# Mutating a minibinder against a tryptophan-bearing face of a HAD family phosphatase

A tryptophan on a helix is the most distinctive residue of the site examined here, on a HAD family phosphatase from a Nocardioidaceae bacterium. Around it lie leucines, alanines and a second tryptophan, bordered by glutamates and arginines. The binder was a 94-residue minibinder. All structures were computed, and each outcome reflects a prediction about the interface rather than a measured affinity.

Target sequence: MLVVWDCDGVLVDTERLVTRLEAEWITALGWPLTQAEVVERFMGRSERVMSTEIERNLGRELPARWYDALRAASYELFRAELTAVDGVEQVLDLLESAGVATCVASSSGHDRLALVLEITGLAERFAGRVHSAEDVQQGKPHPDLFLHAAQQQGVPVAECVVVEDSEPGVLAGVAAGMRVLGFAGGLAPTAALEAAGSEIFERMAQLPELLGVEADGLGMQQ

Starting binder: RFRFFRFRFFDDDDDERLQSLYGRFLRAFFNDEDNAESLLRALAEEVEKKISSGGGDEREIRSLISILIAAAVAFWFLRNDDDDDDFDDFFRRR

Predicted starting complex, target first:
Amino acid sequence: MLVVWDCDGVLVDTERLVTRLEAEWITALGWPLTQAEVVERFMGRSERVMSTEIERNLGRELPARWYDALRAASYELFRAELTAVDGVEQVLDLLESAGVATCVASSSGHDRLALVLEITGLAERFAGRVHSAEDVQQGKPHPDLFLHAAQQQGVPVAECVVVEDSEPGVLAGVAAGMRVLGFAGGLAPTAALEAAGSEIFERMAQLPELLGVEADGLGMQQ
Amino acid sequence: RFRFFRFRFFDDDDDERLQSLYGRFLRAFFNDEDNAESLLRALAEEVEKKISSGGGDEREIRSLISILIAAAVAFWFLRNDDDDDDFDDFFRRR
Repeated sequence: MLVVWDCDGVLVDTERLVTRLEAEWITALGWPLTQAEVVERFMGRSERVMSTEIERNLGRELPARWYDALRAASYELFRAELTAVDGVEQVLDLLESAGVATCVASSSGHDRLALVLEITGLAERFAGRVHSAEDVQQGKPHPDLFLHAAQQQGVPVAECVVVEDSEPGVLAGVAAGMRVLGFAGGLAPTAALEAAGSEIFERMAQLPELLGVEADGLGMQQ
Repeated sequence: RFRFFRFRFFDDDDDERLQSLYGRFLRAFFNDEDNAESLLRALAEEVEKKISSGGGDEREIRSLISILIAAAVAFWFLRNDDDDDDFDDFFRRR
């Protein structure tokens, strides 16, 4: 069995910081939005969709370096505040002790992935096993990234399980012919993850049972 | 579950003042108001004062730095200035 992990919102709690920053900056531009409204309108959407809606509501263009500045600010916020998703380290410990193979498959570029995995202390767990949309022709919702990850790890598709928190990621896993576990404990709407074809779970502590992994060897005795 | 949001929004009078300076800076800057730079300096001074006098836990210090970082990124990256070195120099003093 190979467990294929999405990164943002699944391993690392990046989306909370990014959506807060977006809400603050968009509000300051002159369109008042709460963080919840940013999540509802923009999370999982392209920069083009986001910029079009912001500019329409403002009646003017965004600054030319708007997304460069958001990215730079996000990276500094990650250095200051970023943590692993609650409970995920315990799951990774159980998978390691059970000899279950793991990897990362993310829409983020390799530089961003290296940064967020280092900050949260997860980088060594996935050394040599981090796959990015940069490595394939078509990213999520296309299956290419997950098929690439399975091929690189030498594991049949039927033995792969995807852990995701986004609709495009769930769709990509389903299109790859993989079992998908949809994490609803974060910001993503449960209904969207379920409708895309994932089995829903709300807490990382539920994953060992869903994966059929017994808690042995690391003090998880009954 | 909204622990990060509370630290970001700050609940006491000192935190309320810092959040007000941050919001005022962002509005002044995005509307090309002449006082944007002085608001950024005021914000930086309040953050530095709070860090120096507070001696607080690591999480409180990270939240104060986050506010200043976001403001400084907005100021230096979005003012249409090619000199990104000023951004790095501004933060290295802190």

In the starting model, binder helix 1 placed L26 and F30 against target W25 and hydrogen-bonded to target E24 through Y22. Binder helix 3 ran along the target from P63 to A80, and binder D84 in helix 4 formed a salt bridge with target R65. Each step added mutations to the template, meaning the best design up to that point, and was compared with it. Mutations always refer to the binder.

## The periphery

Step 1 introduced F4→L and D84→E, and engagement with the target was predicted to remain steady. Binder F4, in a loop, had only grazed target R16, and leucine made no lasting contact. The longer glutamate at position 84 lost the salt bridge to target R65, which suggested that this ion pair contributed little. The template was retained.

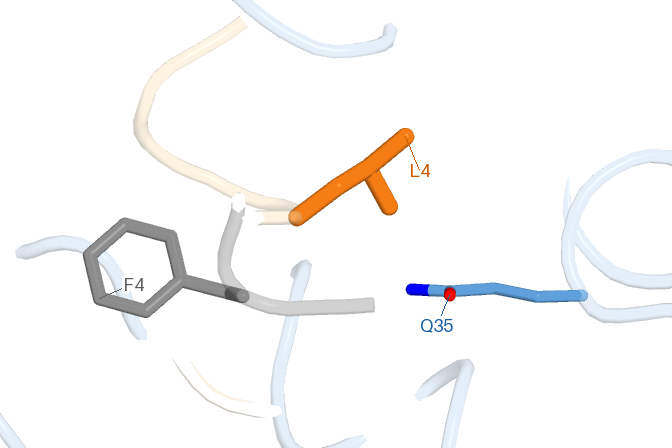
F4→L near target Q35, with the old binder overlaid on the new pose, the old side chain in gray, the new one in orange and target residues in blue. In every panel, a dashed line is a polar contact in that particular model; the description keeps to bonds found in a majority of the models.

## Helix 1 and the patch around target W25

Step 2 built R8→I, L26→E and F30→W into the template, giving a binder predicted to be weaker. Binder R8 was a loop residue without stable contacts, but L26 had rested on target W25, and F30 on target W25, A28, L29 and W66. The variant could not be placed reliably. A charge beside this nonpolar patch and a larger ring within it were both plausible causes.

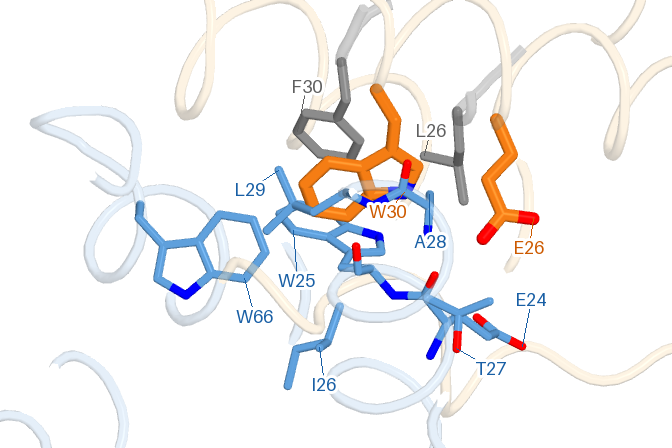
F30→W and L26→E, overlaid on the earlier pose, with target E24, W25, A28, L29 and W66.

With R8→M and F30→E in step 3, the target was expected to find the binder a looser partner. No dependable pose emerged. Since binder R8 had no contact to lose, the likelier cause was the glutamate, a carboxylate that is costly to bury among tryptophan and leucine side chains.

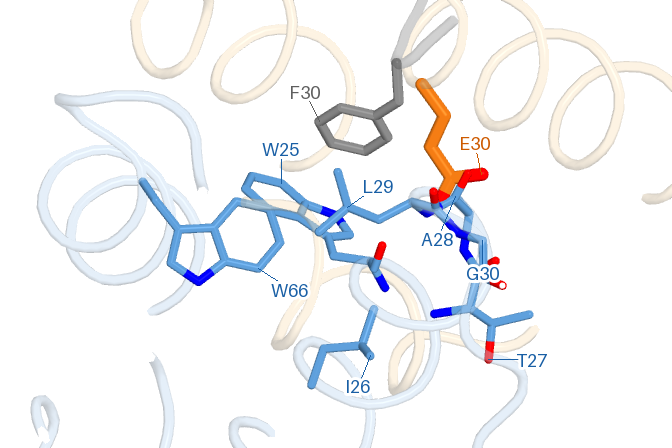
F30→E, overlaid on the earlier pose, with target W25, A28, L29 and W66.

Step 4 combined R8→L, F30→I and D84→S, and predicted engagement faded. The binding position was again uncertain. Serine could not keep the salt bridge to target R65, but step 1 had lost that bridge without evident cost. This pointed to position 30, where isoleucine is hydrophobic but lacks the reach and flat face of phenylalanine.

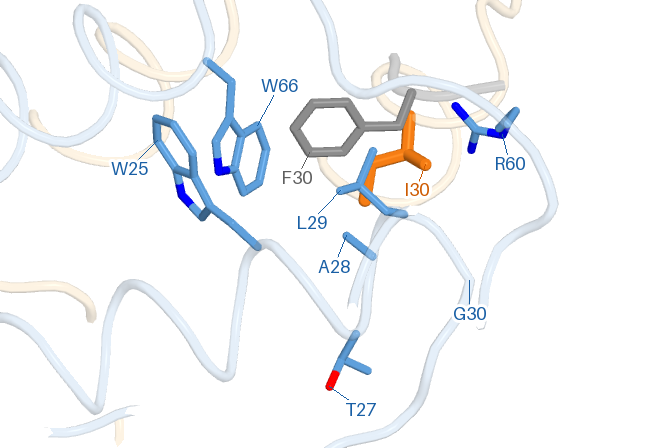
F30→I, overlaid on the earlier pose, with target W25, A28, L29 and W66.

The step 5 variant, carrying F30→Y and I69→T, was modelled as a weaker binder than the template. Tyrosine added a hydroxyl to the ring in the nonpolar patch, while threonine shortened the helix 3 side chain that had lain against target E76. With no trustworthy pose, the two effects could not be separated.

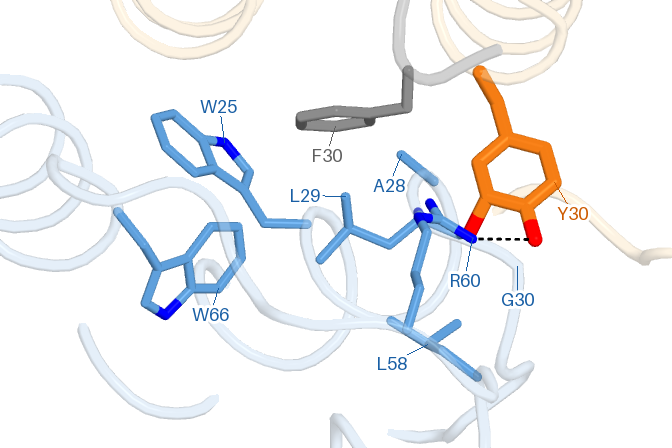
F30→Y with target W25, A28, L29, R60 and W66.

Engineering in L26→M, F30→W and V73→F at step 6 made the binder a looser partner in the prediction. All three side chains remained nonpolar but became longer or bulkier, and the model found no convincing placement. Binder V73 had faced target A69 and A72, where a phenyl ring may have held the helices apart. Crowding near target W25 was also possible. The starting design remained the template.

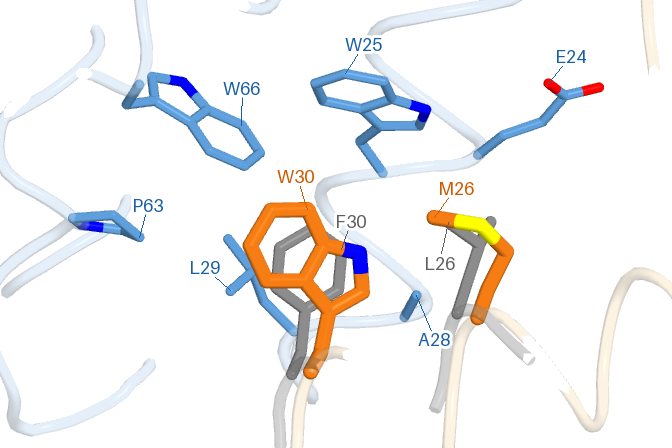
F30→W and L26→M, overlaid on the earlier pose, with target W25, A28, L29 and W66.

## Helix 3 and its neighbours across the site

Step 7 introduced F5→T, S66→W and F77→W, and computed engagement held about steady. Loop residue 5 lost only a glancing contact with target Q35. Binder S66 had merely brushed target L77, A80 and E81, whereas tryptophan settled against target L21, E24 and L77. At position 77, packing moved from target R65 and A69 to A69 and A72. The pose shifted, separating binder L78 from target W66 and binder D84 from target R65. Gains and losses apparently cancelled, and the mutations were not kept.

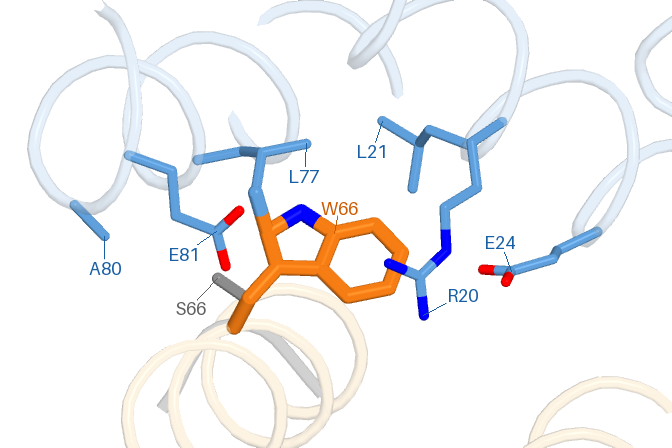
S66→W with target L21, E24, L77, A80 and E81.

Step 8 added Q19→W and L26→V to the template and yielded a predicted weaker binder. Q19, on helix 1, had made no stable contact, and the variant had no reliable pose. Valine, shorter than leucine and less suited to helices, may have fallen short of target W25, although the new tryptophan could also have interfered.

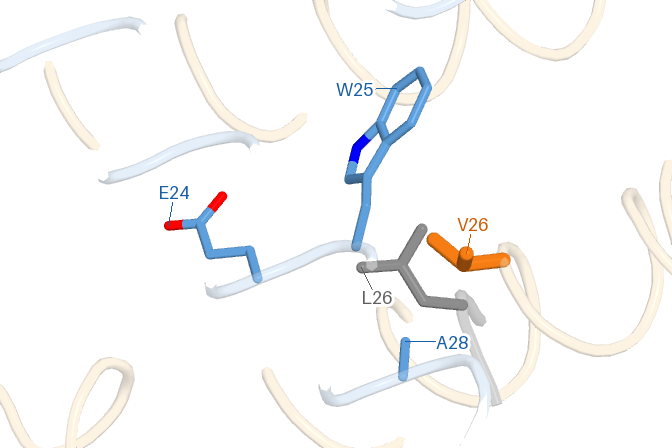
L26→V with target E24, W25 and A28.

With R3→S and A70→R in step 9, the target was predicted to find the binder a tighter partner. Loop position 3 made no steady contact in either form. On helix 3, A70 had hardly reached target W25, whereas arginine lay against target A73, E76 and L77. Its long aliphatic stem probably filled space that alanine had left empty. The gain came despite the like charge of nearby target R20 and the loss of the bridge from binder D84 to target R65. This variant became the template.

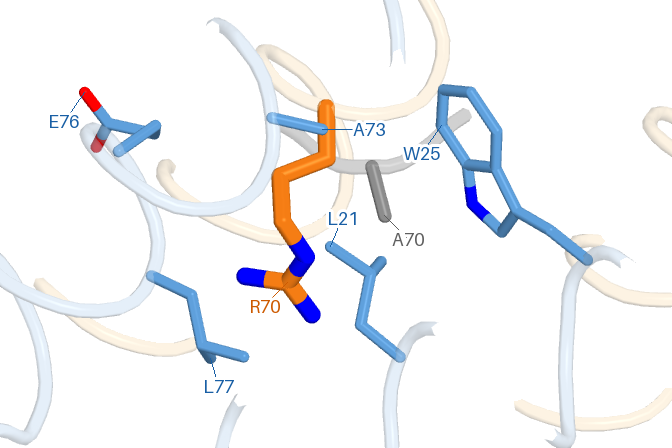
A70→R with target L21, W25, A73, E76 and L77.

Step 10 paired S66→E with A74→L, and predicted engagement fell sharply. No credible pose was obtained. Binder S66 now sat against target E76, so a glutamate there risked repulsion. Binder A74 lay directly on target W25, where leucine may not have had room. Either could have accounted for the loss.

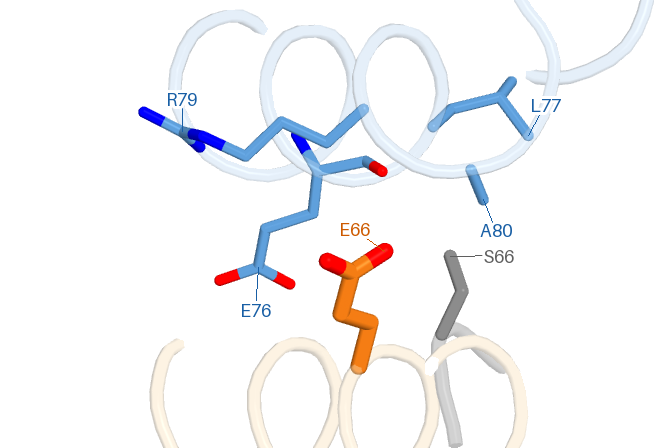
S66→E with target E76, L77, R79 and A80.

The step 11 variant, built with Y22→I and V73→I, was computed to be the stronger binder. Position 22 gave up hydrogen bonds to target E24 and W25 and simply packed against E24. Isoleucine at position 73 met the same target alanines as valine, A69, A72 and A73, perhaps covering them more fully with its extra carbon. Elsewhere, binder L26 reached target E24, while binder R62 gained a salt bridge and binder S66 a hydrogen bond, both to target E76. Neither mutation could be credited alone, and both entered the template.

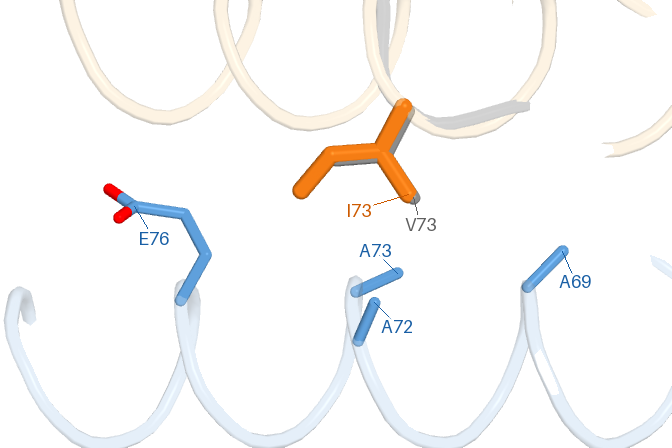
V73→I with target A69, A72, A73 and E76.

## The hydrophobic centre and its polar rim

Engineering in R27→I, F30→M and R62→I at step 12 produced what was predicted to be a far looser partner. Position 27 lost its contact with target A28. Methionine at position 30 still touched target A28 and L29 but neither tryptophan, consistent with a need for a ring there. Isoleucine at position 62 stayed on target A80 but could not pair with target E76. The pose shifted, taking binder F77 off target A72 and moving binder L78 from target R65 to W25.

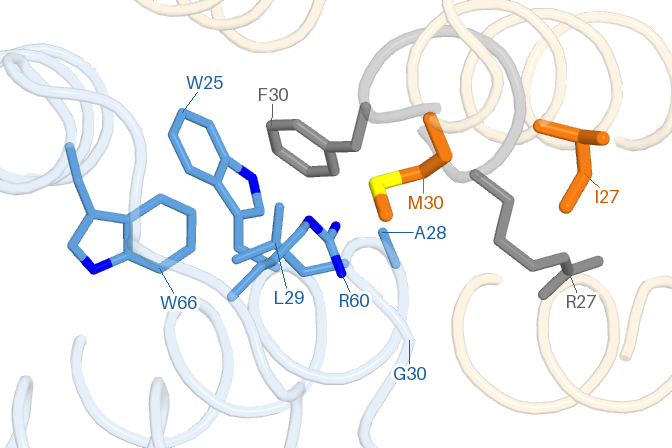
F30→M and R27→I with target W25, A28, L29 and W66.

Step 13 introduced F30→H and F77→W, and expected engagement dropped steeply. The variant lacked a dependable pose. Binder F77 had covered target R65, D68, A69 and A72, but tryptophan there had been accommodated in step 7, albeit in another template. The smaller, more polar histidine ring in the patch around target W25 was therefore the likelier cause.

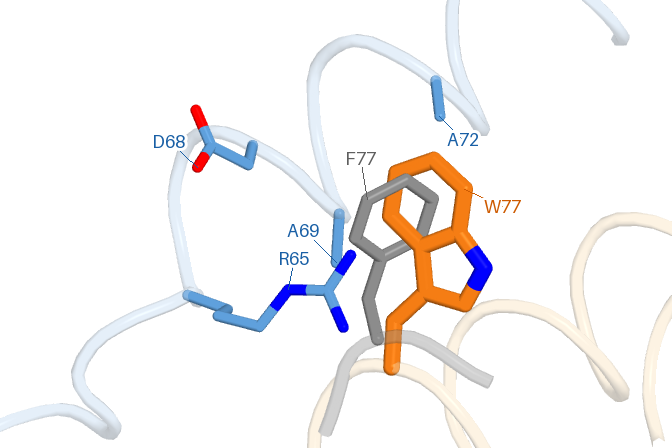
F77→W with target R65, D68, A69 and A72.

Step 14 built F4→I and I73→V into the template, and the result was modelled as a much weaker binder. In this template, binder F4 packed against target R20 and made a backbone hydrogen bond to it, and isoleucine did neither. Valine at position 73 kept the same alanine partners. However, target E76 lost its salt bridge with binder R62, and the hydrogen bond from binder S66 moved to the E76 backbone. This partly reversed step 11 and hinted that I73 helped seat helix 3, though the loop mutation may have contributed.

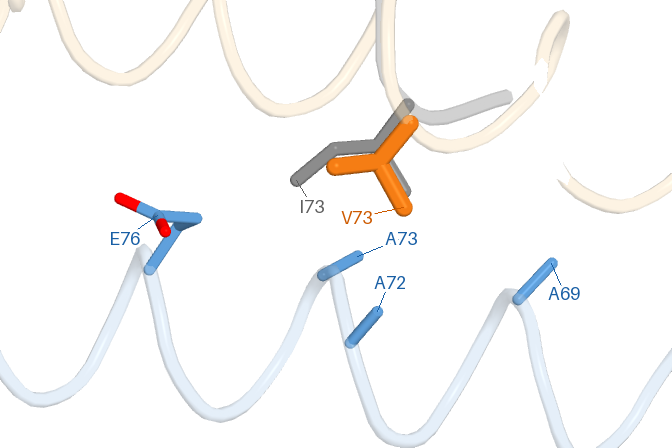
I73→V with target A69, A72, A73 and E76.

With F4→Y and R62→T in step 15, the target was expected to find the binder a much looser partner. Tyrosine also failed to hold target R20. Threonine kept the contact with target A80 but lost the salt bridge to target E76, and the pose shifted. Steps 12, 14 and 15 had each lost this bridge, suggesting that it mattered, although other contacts went with it every time.

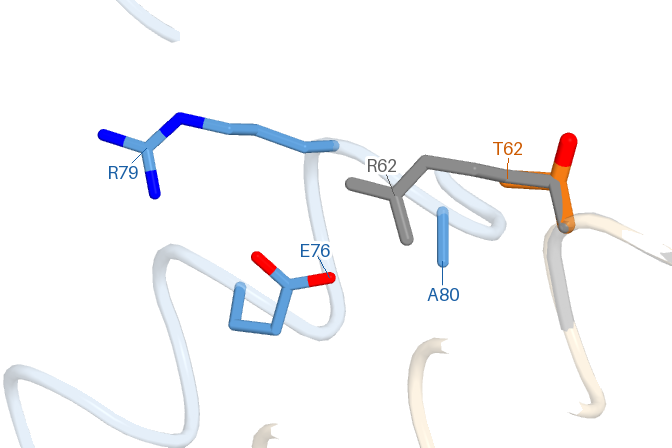
R62→T with target E76, R79 and A80.

Step 16 combined F2→L, I22→Y and G23→M, and predicted engagement intensified greatly. Loop position 2 had no stable contact before or after. The restored tyrosine again hydrogen-bonded to target E24 and W25. Methionine packed against target E24 and T27, where glycine had made no lasting contact, and may also have steadied helix 1. Binder N31 gained a hydrogen bond to the backbone of target A28, while binder L26 left target E24. The individual contributions were unresolved, but the result suggested that step 11 had owed more to I73 than to I22. All three mutations were kept.

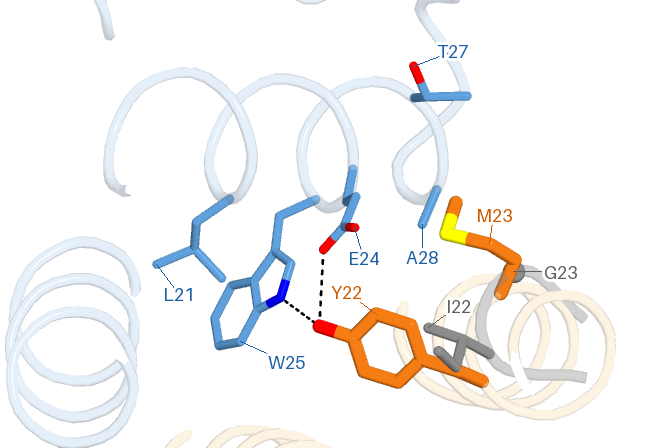
I22→Y and G23→M with target L21, E24, W25, T27 and A28.

## What the predictions favored at this site

The step 16 variant was the best design overall, with a confidently modelled interface and far stronger predicted binding than the start. Its net mutations were F2→L, R3→S, G23→M, A70→R and V73→I.

Final binder: RLSFFRFRFFDDDDDERLQSLYMRFLRAFFNDEDNAESLLRALAEEVEKKISSGGGDEREIRSLISILIRAAIAFWFLRNDDDDDDFDDFFRRR

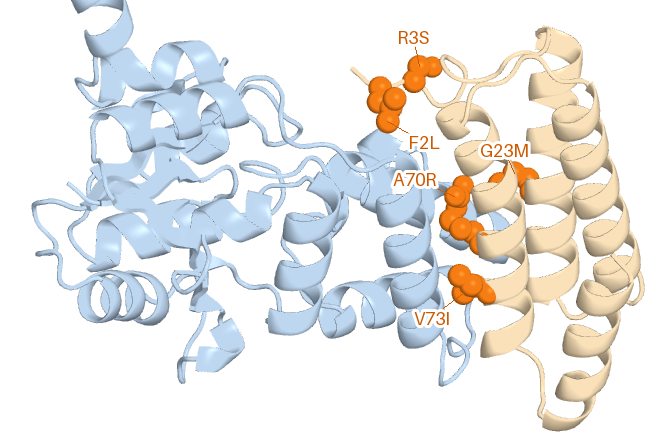
The final complex, with the target in pale blue, the binder in pale orange and side chains that differ from the start as orange spheres.

The predictions favored a close nonpolar fit around target W25, supplied by phenylalanine at binder position 30, leucine at 26 and a small alanine at 74. Every variant that replaced F30 fared worse, although none changed it alone. Along the target helix bearing A69, A72 and A73, the favored binder residues were isoleucine at 73 and a long arginine at 70, with F77 and L78 extending the packing toward target R65 and W66.

At the rim, the models favored arginine at binder position 62 and serine at 66, both paired with target E76. On helix 1 they favored a hydrogen-bonding tyrosine at 22 together with methionine at 23. The salt bridge from binder D84 appeared dispensable, and the loop contact with target R20 was not part of the final interface. The predictions argued against charged or polar groups in the tryptophan patch, an acidic residue facing target E76, the removal of binder R62, and added bulk where the surfaces already met.